Mutating a minibinder against an archaeal DUF2203 protein

The target is a DUF2203 domain-containing protein from a Candidatus Woesearchaeota archaeon, and the sequence shown may be just one domain of it.

Target sequence: MRDFIEAEEAKSYFTIDKAETLLPKIEKIVRRLRQLSNALDLLEGVEIEVEEENYAHLRHVTKLNREFHKFSYEFYRKLDELESMGCLLKDLELGLVDFYYKFENRDIFLCWKLGEKSIRHWHEIYAGFESRNPIINLARK

The binder is a 66-residue helical minibinder.

Starting design: SEEELQEAEFQEALAGVIDAYMDWMETGELTDDEWDAIEGLERVYPVIGRALRKTVERFAAERAAQ

Modelled complex:
């Protein structure tokens, strides 16, 4: 129990170069997570209307539930993969990923949005995407 | 076995529908081939295929209304 609490508080810090080296893999994972989320939304939205709940109806529902669980399993595997790299997925729809970065003995987030070619922004831990700043402000320090 | 072949045919047809839907979410348009995939599942497994087609149609209508 204590080890899980300690691991949850453990942070993996990035340099900008390390984060940029990982971006191709991160982007692939995030794009796949978005695809899987869409598949899960579709399967969850399916309604099979029957007048009687019989064995045939049960088979239809069971087939759909099996497929839902297969996509759900892959989704959580991919999410675990991203988290094991030290990346924090902040918003799946926008494809927002934060990276812990140590600056002058304090923590900030490097901030990346799906489609951006490099790490160009940061924000305070308590702030978010809308408040992010250009990284050049860090380099002048 | 025949059951294994029918299950494989269902799995292939369903995969086609899911792929078409994922592509639609990225592109905003369903191609004729993608509509054919959706209708193909309905031929292979009418109950599930019809329900899935109705769901895709509902989601498309909801997206267009936004």
């Amino acid at each position: 129990m204590r080890d899980f609490i300690e691991a949850e508080e453990a942070k993996s810090y990035f340099t900008i170069d390390k984060a940029e080296t990982l971006l191709p893999k991160i982007e692939k994972i995030v794009r796949r997570l978005r695809q899987l989320s869409n598949a899960l939304d579709l399967l969850e939205g399916v309604e099979i209307e029957v007048e009687e709940e019989n064995y045939a109806h049960l088979r239809h529902v069971t087939k759909l539930n099996r497929e839902f669980h297969k996509f759900s399993y892959e989704f959580y595997r991919k999410l675990d993969e991203l988290e094991s790299m030290g990346c924090l997925l902040k918003d799946l729809e926008l494809g927002l990923v934060d990276f812990y970065y140590k600056f002058e003995n304090r923590d900030i987030f490097l901030c990346w949005k799906l489609g951006e070619k490099s790490i160009r922004h940061w924000h305070e831990i308590y702030a978010g995407f809308e408040s992010r700043n250009p990284i050049i402000n860090l380099a002048r320090k | 076995s025949e059951e294994e072949l029918q299950e494989a045919e269902f799995q292939e047809a369903l995969a086609g529908v899911i792929d078409a839907y994922m592509d639609w979410m990225e592109t905003g348009e369903l191609t004729d081939d993608e509509w054919d995939a959706i209708e193909g599942l309905e031929r292979v497994y009418p109950v599930i295929g019809r329900a899935l087609r109705k769901t895709v149609e509902r989601f498309a209508a909801e997206r267009a209304a936004q």

The site on the target spans two helical stretches, R31 to G45 and H60 to F71, and the loop residues V46 to V50. The binder faces it with its first and third helices and a loop. Every structure and outcome here is a computer prediction, not a measurement. Each mutant is made from, and compared with, the working design, meaning the best one so far.

How does L52Y, in the binder's third helix, compare with the starting design?

Result: It ranks far worse and is dropped. Binder L52 rests against target L42 and V46, whereas the tyrosine mutant has no reliably predicted placement. This greasy patch may accommodate a polar hydroxyl poorly.

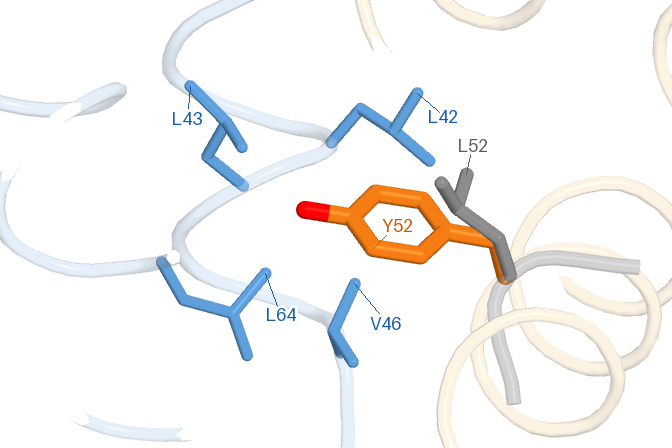
L52Y near target L42, L43, V46 and L64, with the old side chain gray, the new one orange and target residues blue. Throughout, dashed lines are the polar contacts of just the one model drawn; the discussion ignores those that don't recur across predictions.

What happens with L14F in the first helix plus L52F and F59I in the third?

Result: The mutant scores above the start and becomes the working design. Binder F14 keeps the contact with target E67 and adds L43. Binder F52 retains target L42 and V46 while reaching L43 and L64, and binder I59 only grazes target L42, where F59 packed. Fuller hydrophobic coverage probably helps, though no single mutation can be credited. Since F52 is accommodated, the hydroxyl looks a likelier problem than the ring in L52Y.

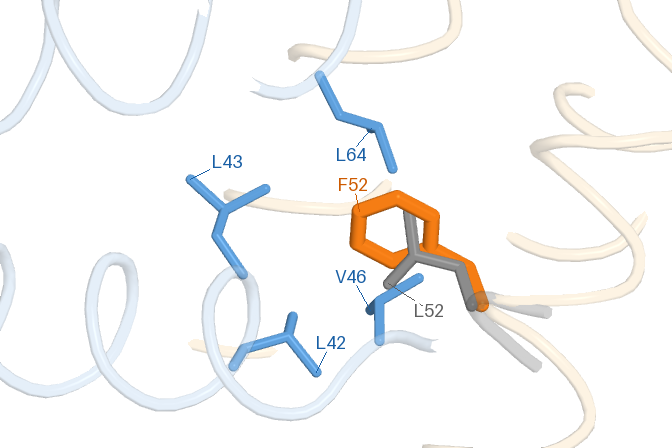
L52F beside target L42, L43, V46 and L64.

How does the binder fare with E7S, M22T and F52E?

Result: It falls far below the working design, which stays. No dependable complex is predicted. The mutations remove binder E7's salt bridges to target K63 and R66, shorten the side chain lying on target Q35 and L36, and put a charge at position 52. Burying glutamate among leucines is a plausible cost, but all three may contribute.

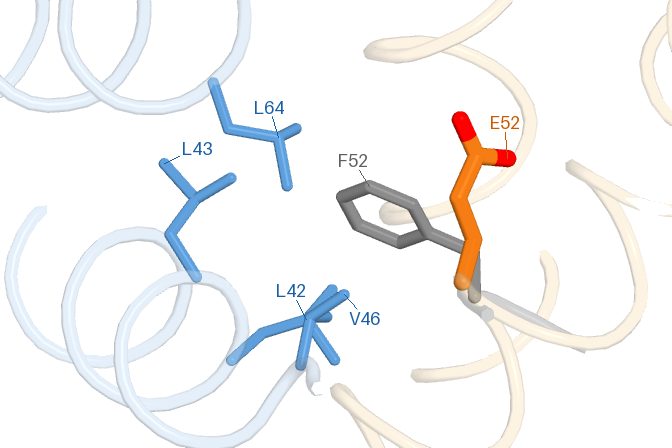
F52E, overlaid on the earlier design's pose, with target L42, L43, V46 and L64.

What is the effect of F14H together with F52M?

Result: The pair ranks far worse and is discarded. The model cannot place this mutant with confidence. Both binder phenylalanines had touched target L43. Histidine is more polar and methionine more flexible, so the pair may cover that hydrophobic surface less well.

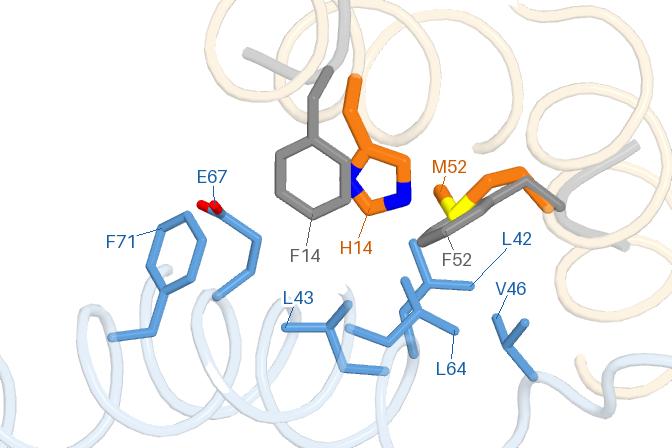
F52M and F14H, overlaid on the earlier pose, with target L42, L43, V46, L64, E67 and F71.

Where does a mutant with F14I, F52Y and the loop mutation Y45H land?

Result: It lands far below the working design and is not kept. Its position on the target is uncertain. Tyrosine at binder position 52 has already fared badly alone and could suffice to explain this. That leaves open the effects of losing binder F14's ring and of replacing binder Y45, which hydrogen-bonds to target H60.

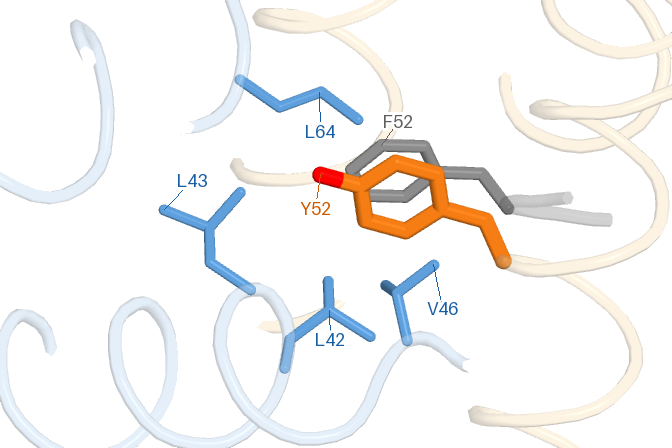
F52Y among target L42, L43, V46 and L64.

What do F14S and Y21A, both in the first helix, do?

Result: This mutant ranks far worse, so the working design stands. Binder S14 loses target L43 and E67 and only brushes L64. Binder A21 still touches target L42 and makes a backbone hydrogen bond to N38, but the tyrosine's packing on N38 is gone. The binder shifts, and its E7 loses the salt bridge to target R66. Removing two large rings probably leaves the helix poorly supported.

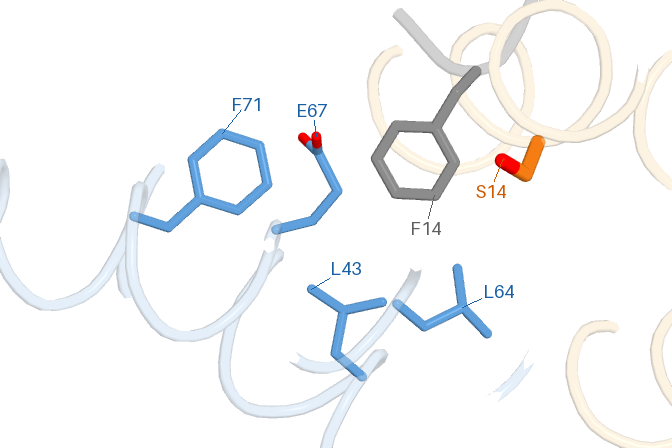
F14S with target L43, L64, E67 and F71.

How does the first helix respond to F10Y and Q11K?

Result: The mutant scores about level with the working design and is not adopted. Binder Y10 stays on target K63 but no longer packs on E67. Binder K11 gives up glutamine's hydrogen bond to target E67 and sits near the similarly charged R66. That hydrogen bond appears dispensable, at least in this combination.

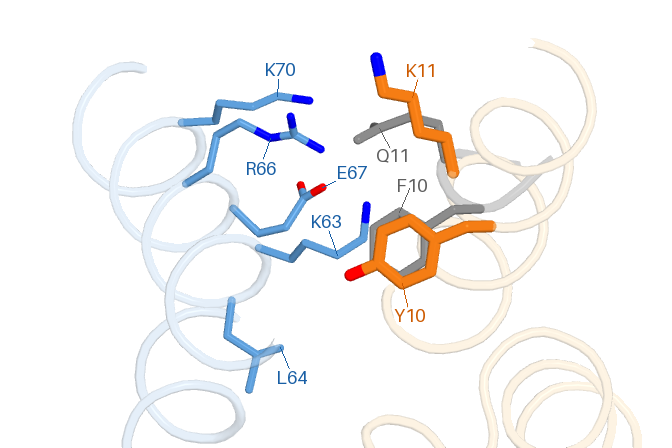
F10Y and Q11K near target K63, L64, R66, E67 and K70.

What follows from K54A alone, in the third helix?

Result: The mutant scores far below the working design, and lysine stays. Binder K54 forms a salt bridge with E49 in the target's loop, while alanine makes no lasting contact. Other contacts go too, including binder Y45's hydrogen bond to target H60. Because this is a single mutation, the loss traces to position 54, where the charge pair may help hold the helix in place.

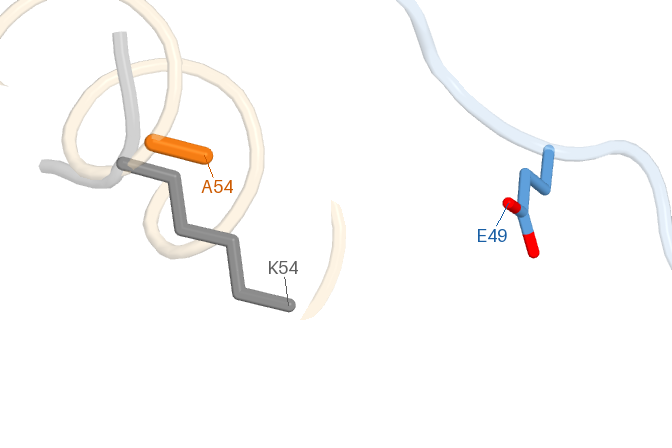
K54A opposite target E49.

How do F14P, Y45W and T55L perform together?

Result: They rank far worse and are set aside. The prediction settles on no convincing arrangement. Proline lacks the backbone NH that a helix needs, making position 14 a natural suspect. The binder also gains bulk where its Y45 met target H60 and K63 and its T55 met target V46, and these effects cannot be separated.

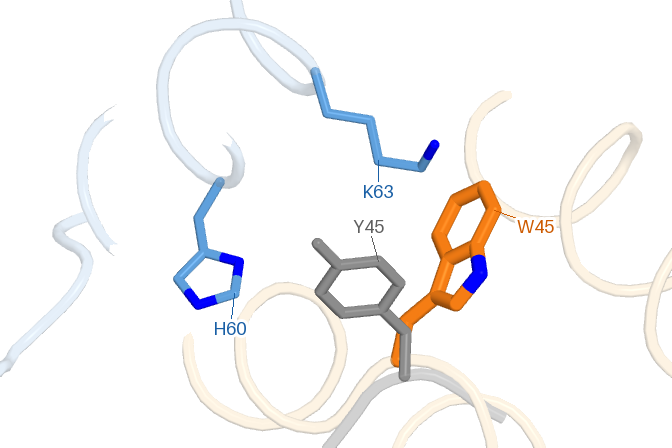
Y45W, overlaid on the earlier pose, with target H60 and K63.

What comes of V47L and F52T in the third helix?

Result: The mutant ranks far worse and goes no further. No trustworthy placement emerges. Binder V47 had leaned on target H60, and leucine changes its shape while keeping it hydrophobic. Threonine at 52 is the more drastic change, probably too small and polar to cover target L42, L43, V46 and L64.

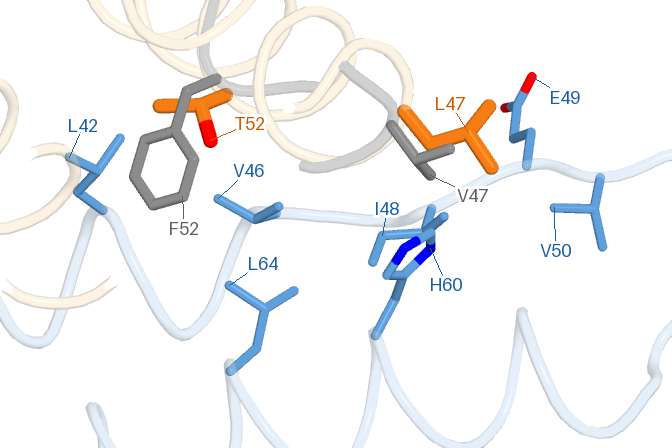
F52T and V47L with target L42, V46, I48, E49, V50, H60 and L64.

How does the same helix take I48L, A51G and F52W?

Result: The combination scores far below the working design and is dropped. The modelled complex is unreliable. Tryptophan may be too large for the space binder F52 occupies, and glycine tends to destabilize helices while removing the methyl group that faced target I48. Leucine could also disturb binder I48's fit against target H60, K63 and L64.

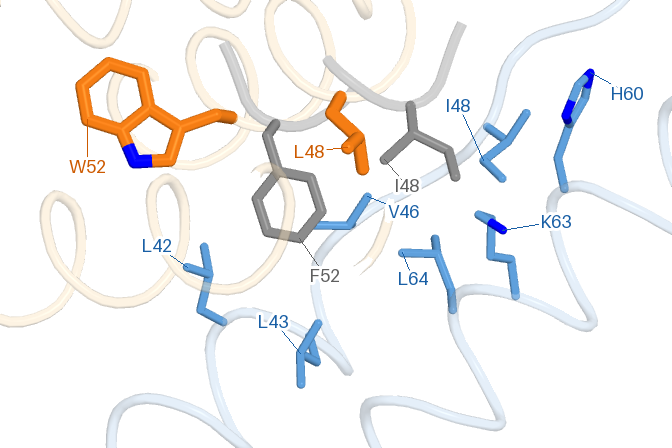
F52W and I48L, overlaid on the earlier pose, with target L42, L43, V46, I48, H60, K63 and L64.

What happens with Q11R, M22L and T55V?

Result: This mutant ranks far worse, leaving the working design unchanged. Binder R11 loses the hydrogen bond to target E67 and lies near R66. Binder L22 trades target L36 for A39, and binder V55 adds target L42 and G45. Nearby, binder M25 loses target N38 and binder E26 loses a hydrogen bond to target Q35. The contacts do not clearly explain so large a drop, particularly as lysine at 11 was tolerated alongside F10Y.

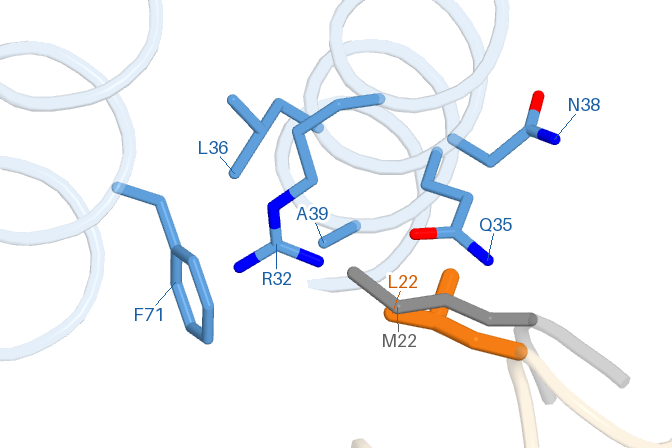
M22L with target R32, Q35, L36, N38, A39 and F71.

What is the effect of Y45D alone, in the binder's loop?

Result: It ranks better and becomes the working design. Tyrosine packed against target H60 and K63 and hydrogen-bonded to H60. Aspartate keeps a hydrogen bond to H60 and forms a salt bridge with K63, which binder E7 gives up. Binder F14, I18 and M22 also pick up target L64, L43 and F71, respectively. A short acidic side chain seems to suit this basic spot, and may let the first helix settle more closely.

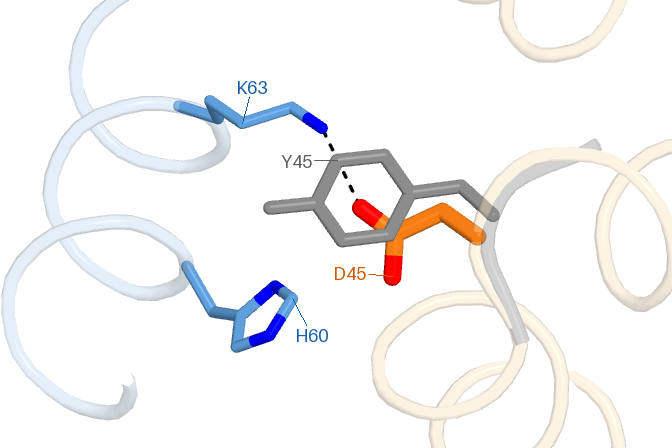
Y45D beside target H60 and K63.

How does the design fare with M22N and I48M?

Result: The mutant scores above the working design and replaces it. Binder N22 gives up methionine's packing on target L36 and F71 but hydrogen-bonds to N38 and the backbone of Q35. Binder M48 keeps target K63 and L64 and exchanges H60 for the target's own I48. Binder F14 now reaches target F71 instead of L64, and binder E26 pairs with target R31. An amide plausibly suits the polar neighbors of position 22, though either mutation could account for the gain.

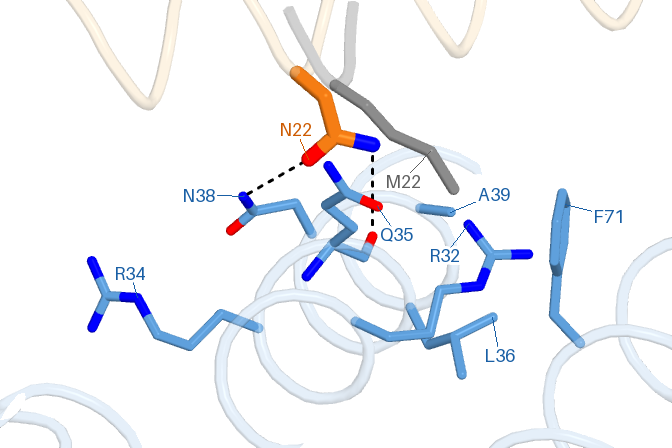
M22N with target R32, R34, Q35, L36, N38, A39 and F71.

Where do F14Y, N22Y and A51I leave the binder?

Result: They put it far below the working design and are not retained. The prediction gives no secure position on the target. Tyrosine at 22 removes the amide that bonded to target Q35 and N38. Isoleucine adds bulk where binder A51 just skimmed target V46, E47 and I48. Crowding at either place is possible, and F14Y cannot be judged from this mutant.

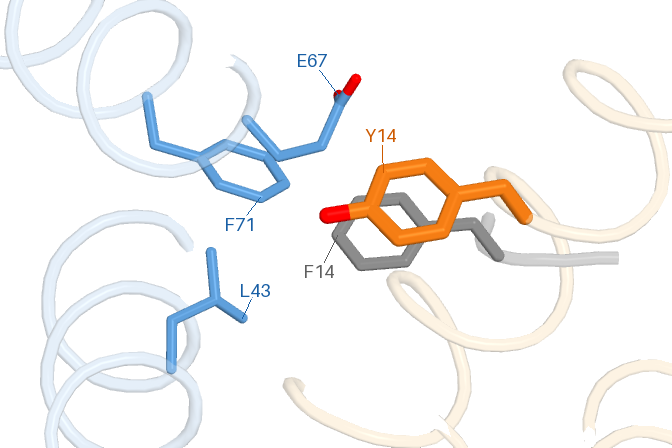
F14Y, overlaid on the earlier pose, with target L43, E67 and F71.

What does R58T do, toward the end of the third helix?

Result: It ranks about the same, and arginine is kept. Binder R58 hydrogen-bonds to the backbone of target G45. T58 has no persistent contact, but binder T55 now bonds to that backbone, which may compensate.

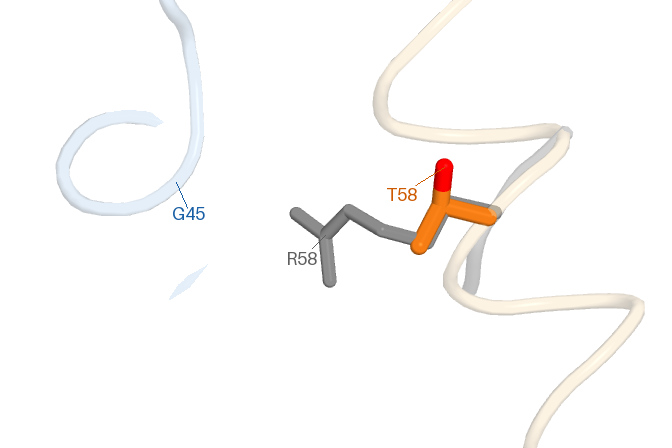
R58T near target G45.

How does R58T fare when combined with F14Y and V47I?

Result: The mutant scores about even with the working design, which remains. Binder Y14 preserves the contacts with target L43, E67 and F71, and binder I47 those with target V50 and H60. Binder T55 again takes over the bond to target G45, while binder M48 loses target L64. Tyrosine therefore appears tolerable at 14, pointing to N22Y or A51I as the likelier cause of the earlier drop.

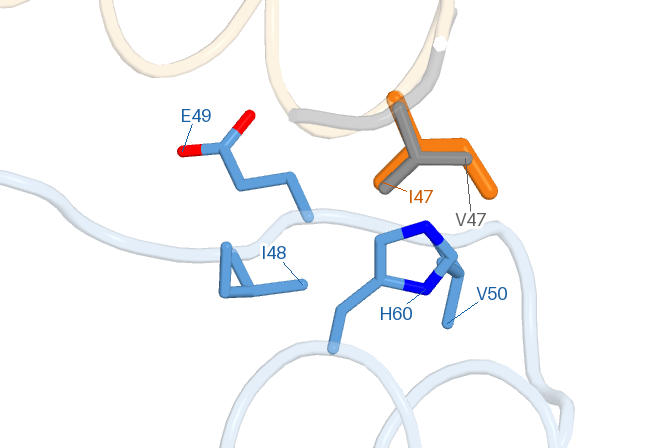
V47I with target I48, E49, V50 and H60.

What comes of Q11R, E26Q and F52K?

Result: The mutant ranks far worse and is discarded. No credible complex is modelled. Lysine puts a charge where binder F52 met a hydrophobic surface, a likely penalty. The binder also loses the acid that paired with target R31 and the glutamine that bonded to target E67, so the cause may be shared.

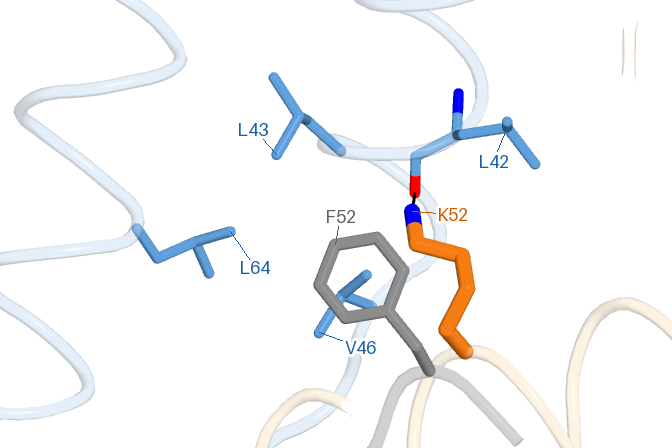
F52K among target L42, L43, V46 and L64.

The best design overall carries L14F, M22N, Y45D, I48M, L52F and F59I. It ranks far better than the start, and its interface is predicted with confidence.

Final design: SEEELQEAEFQEAFAGVIDAYNDWMETGELTDDEWDAIEGLERVDPVMGRAFRKTVERIAAERAAQ

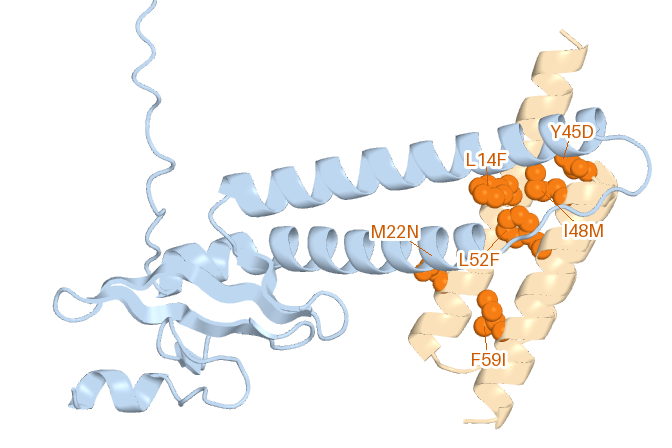
The whole final complex, with the target pale blue, the binder pale orange and side chains that differ from the start as orange spheres.

For this target, the predictions favor a hydrophobic center. Phenylalanine at binder position 52 covers target L42, L43, V46 and L64, and phenylalanine or tyrosine at 14 covers target L43, E67 and F71. Binder I18, Y21, V47 and M48 extend the packing around them.

At the edges, the predictions favor complementary polar groups. Single mutations give the clearest support to binder K54 opposite target E49 and binder D45 beside target H60 and K63. With less direct evidence, they also favor binder N22 by target Q35 and N38, and the final design pairs its E7 and E26 with target R66 and R31. Binder positions 10, 11, 47 and 58 allow some variation.

The clearest things to avoid are tyrosine at binder position 52 and alanine at 54. Charged, small polar or oversized residues at 52, serine or proline at 14, and glycine or added bulk at 51 also look unfavorable in the predictions, although each appears only alongside other mutations.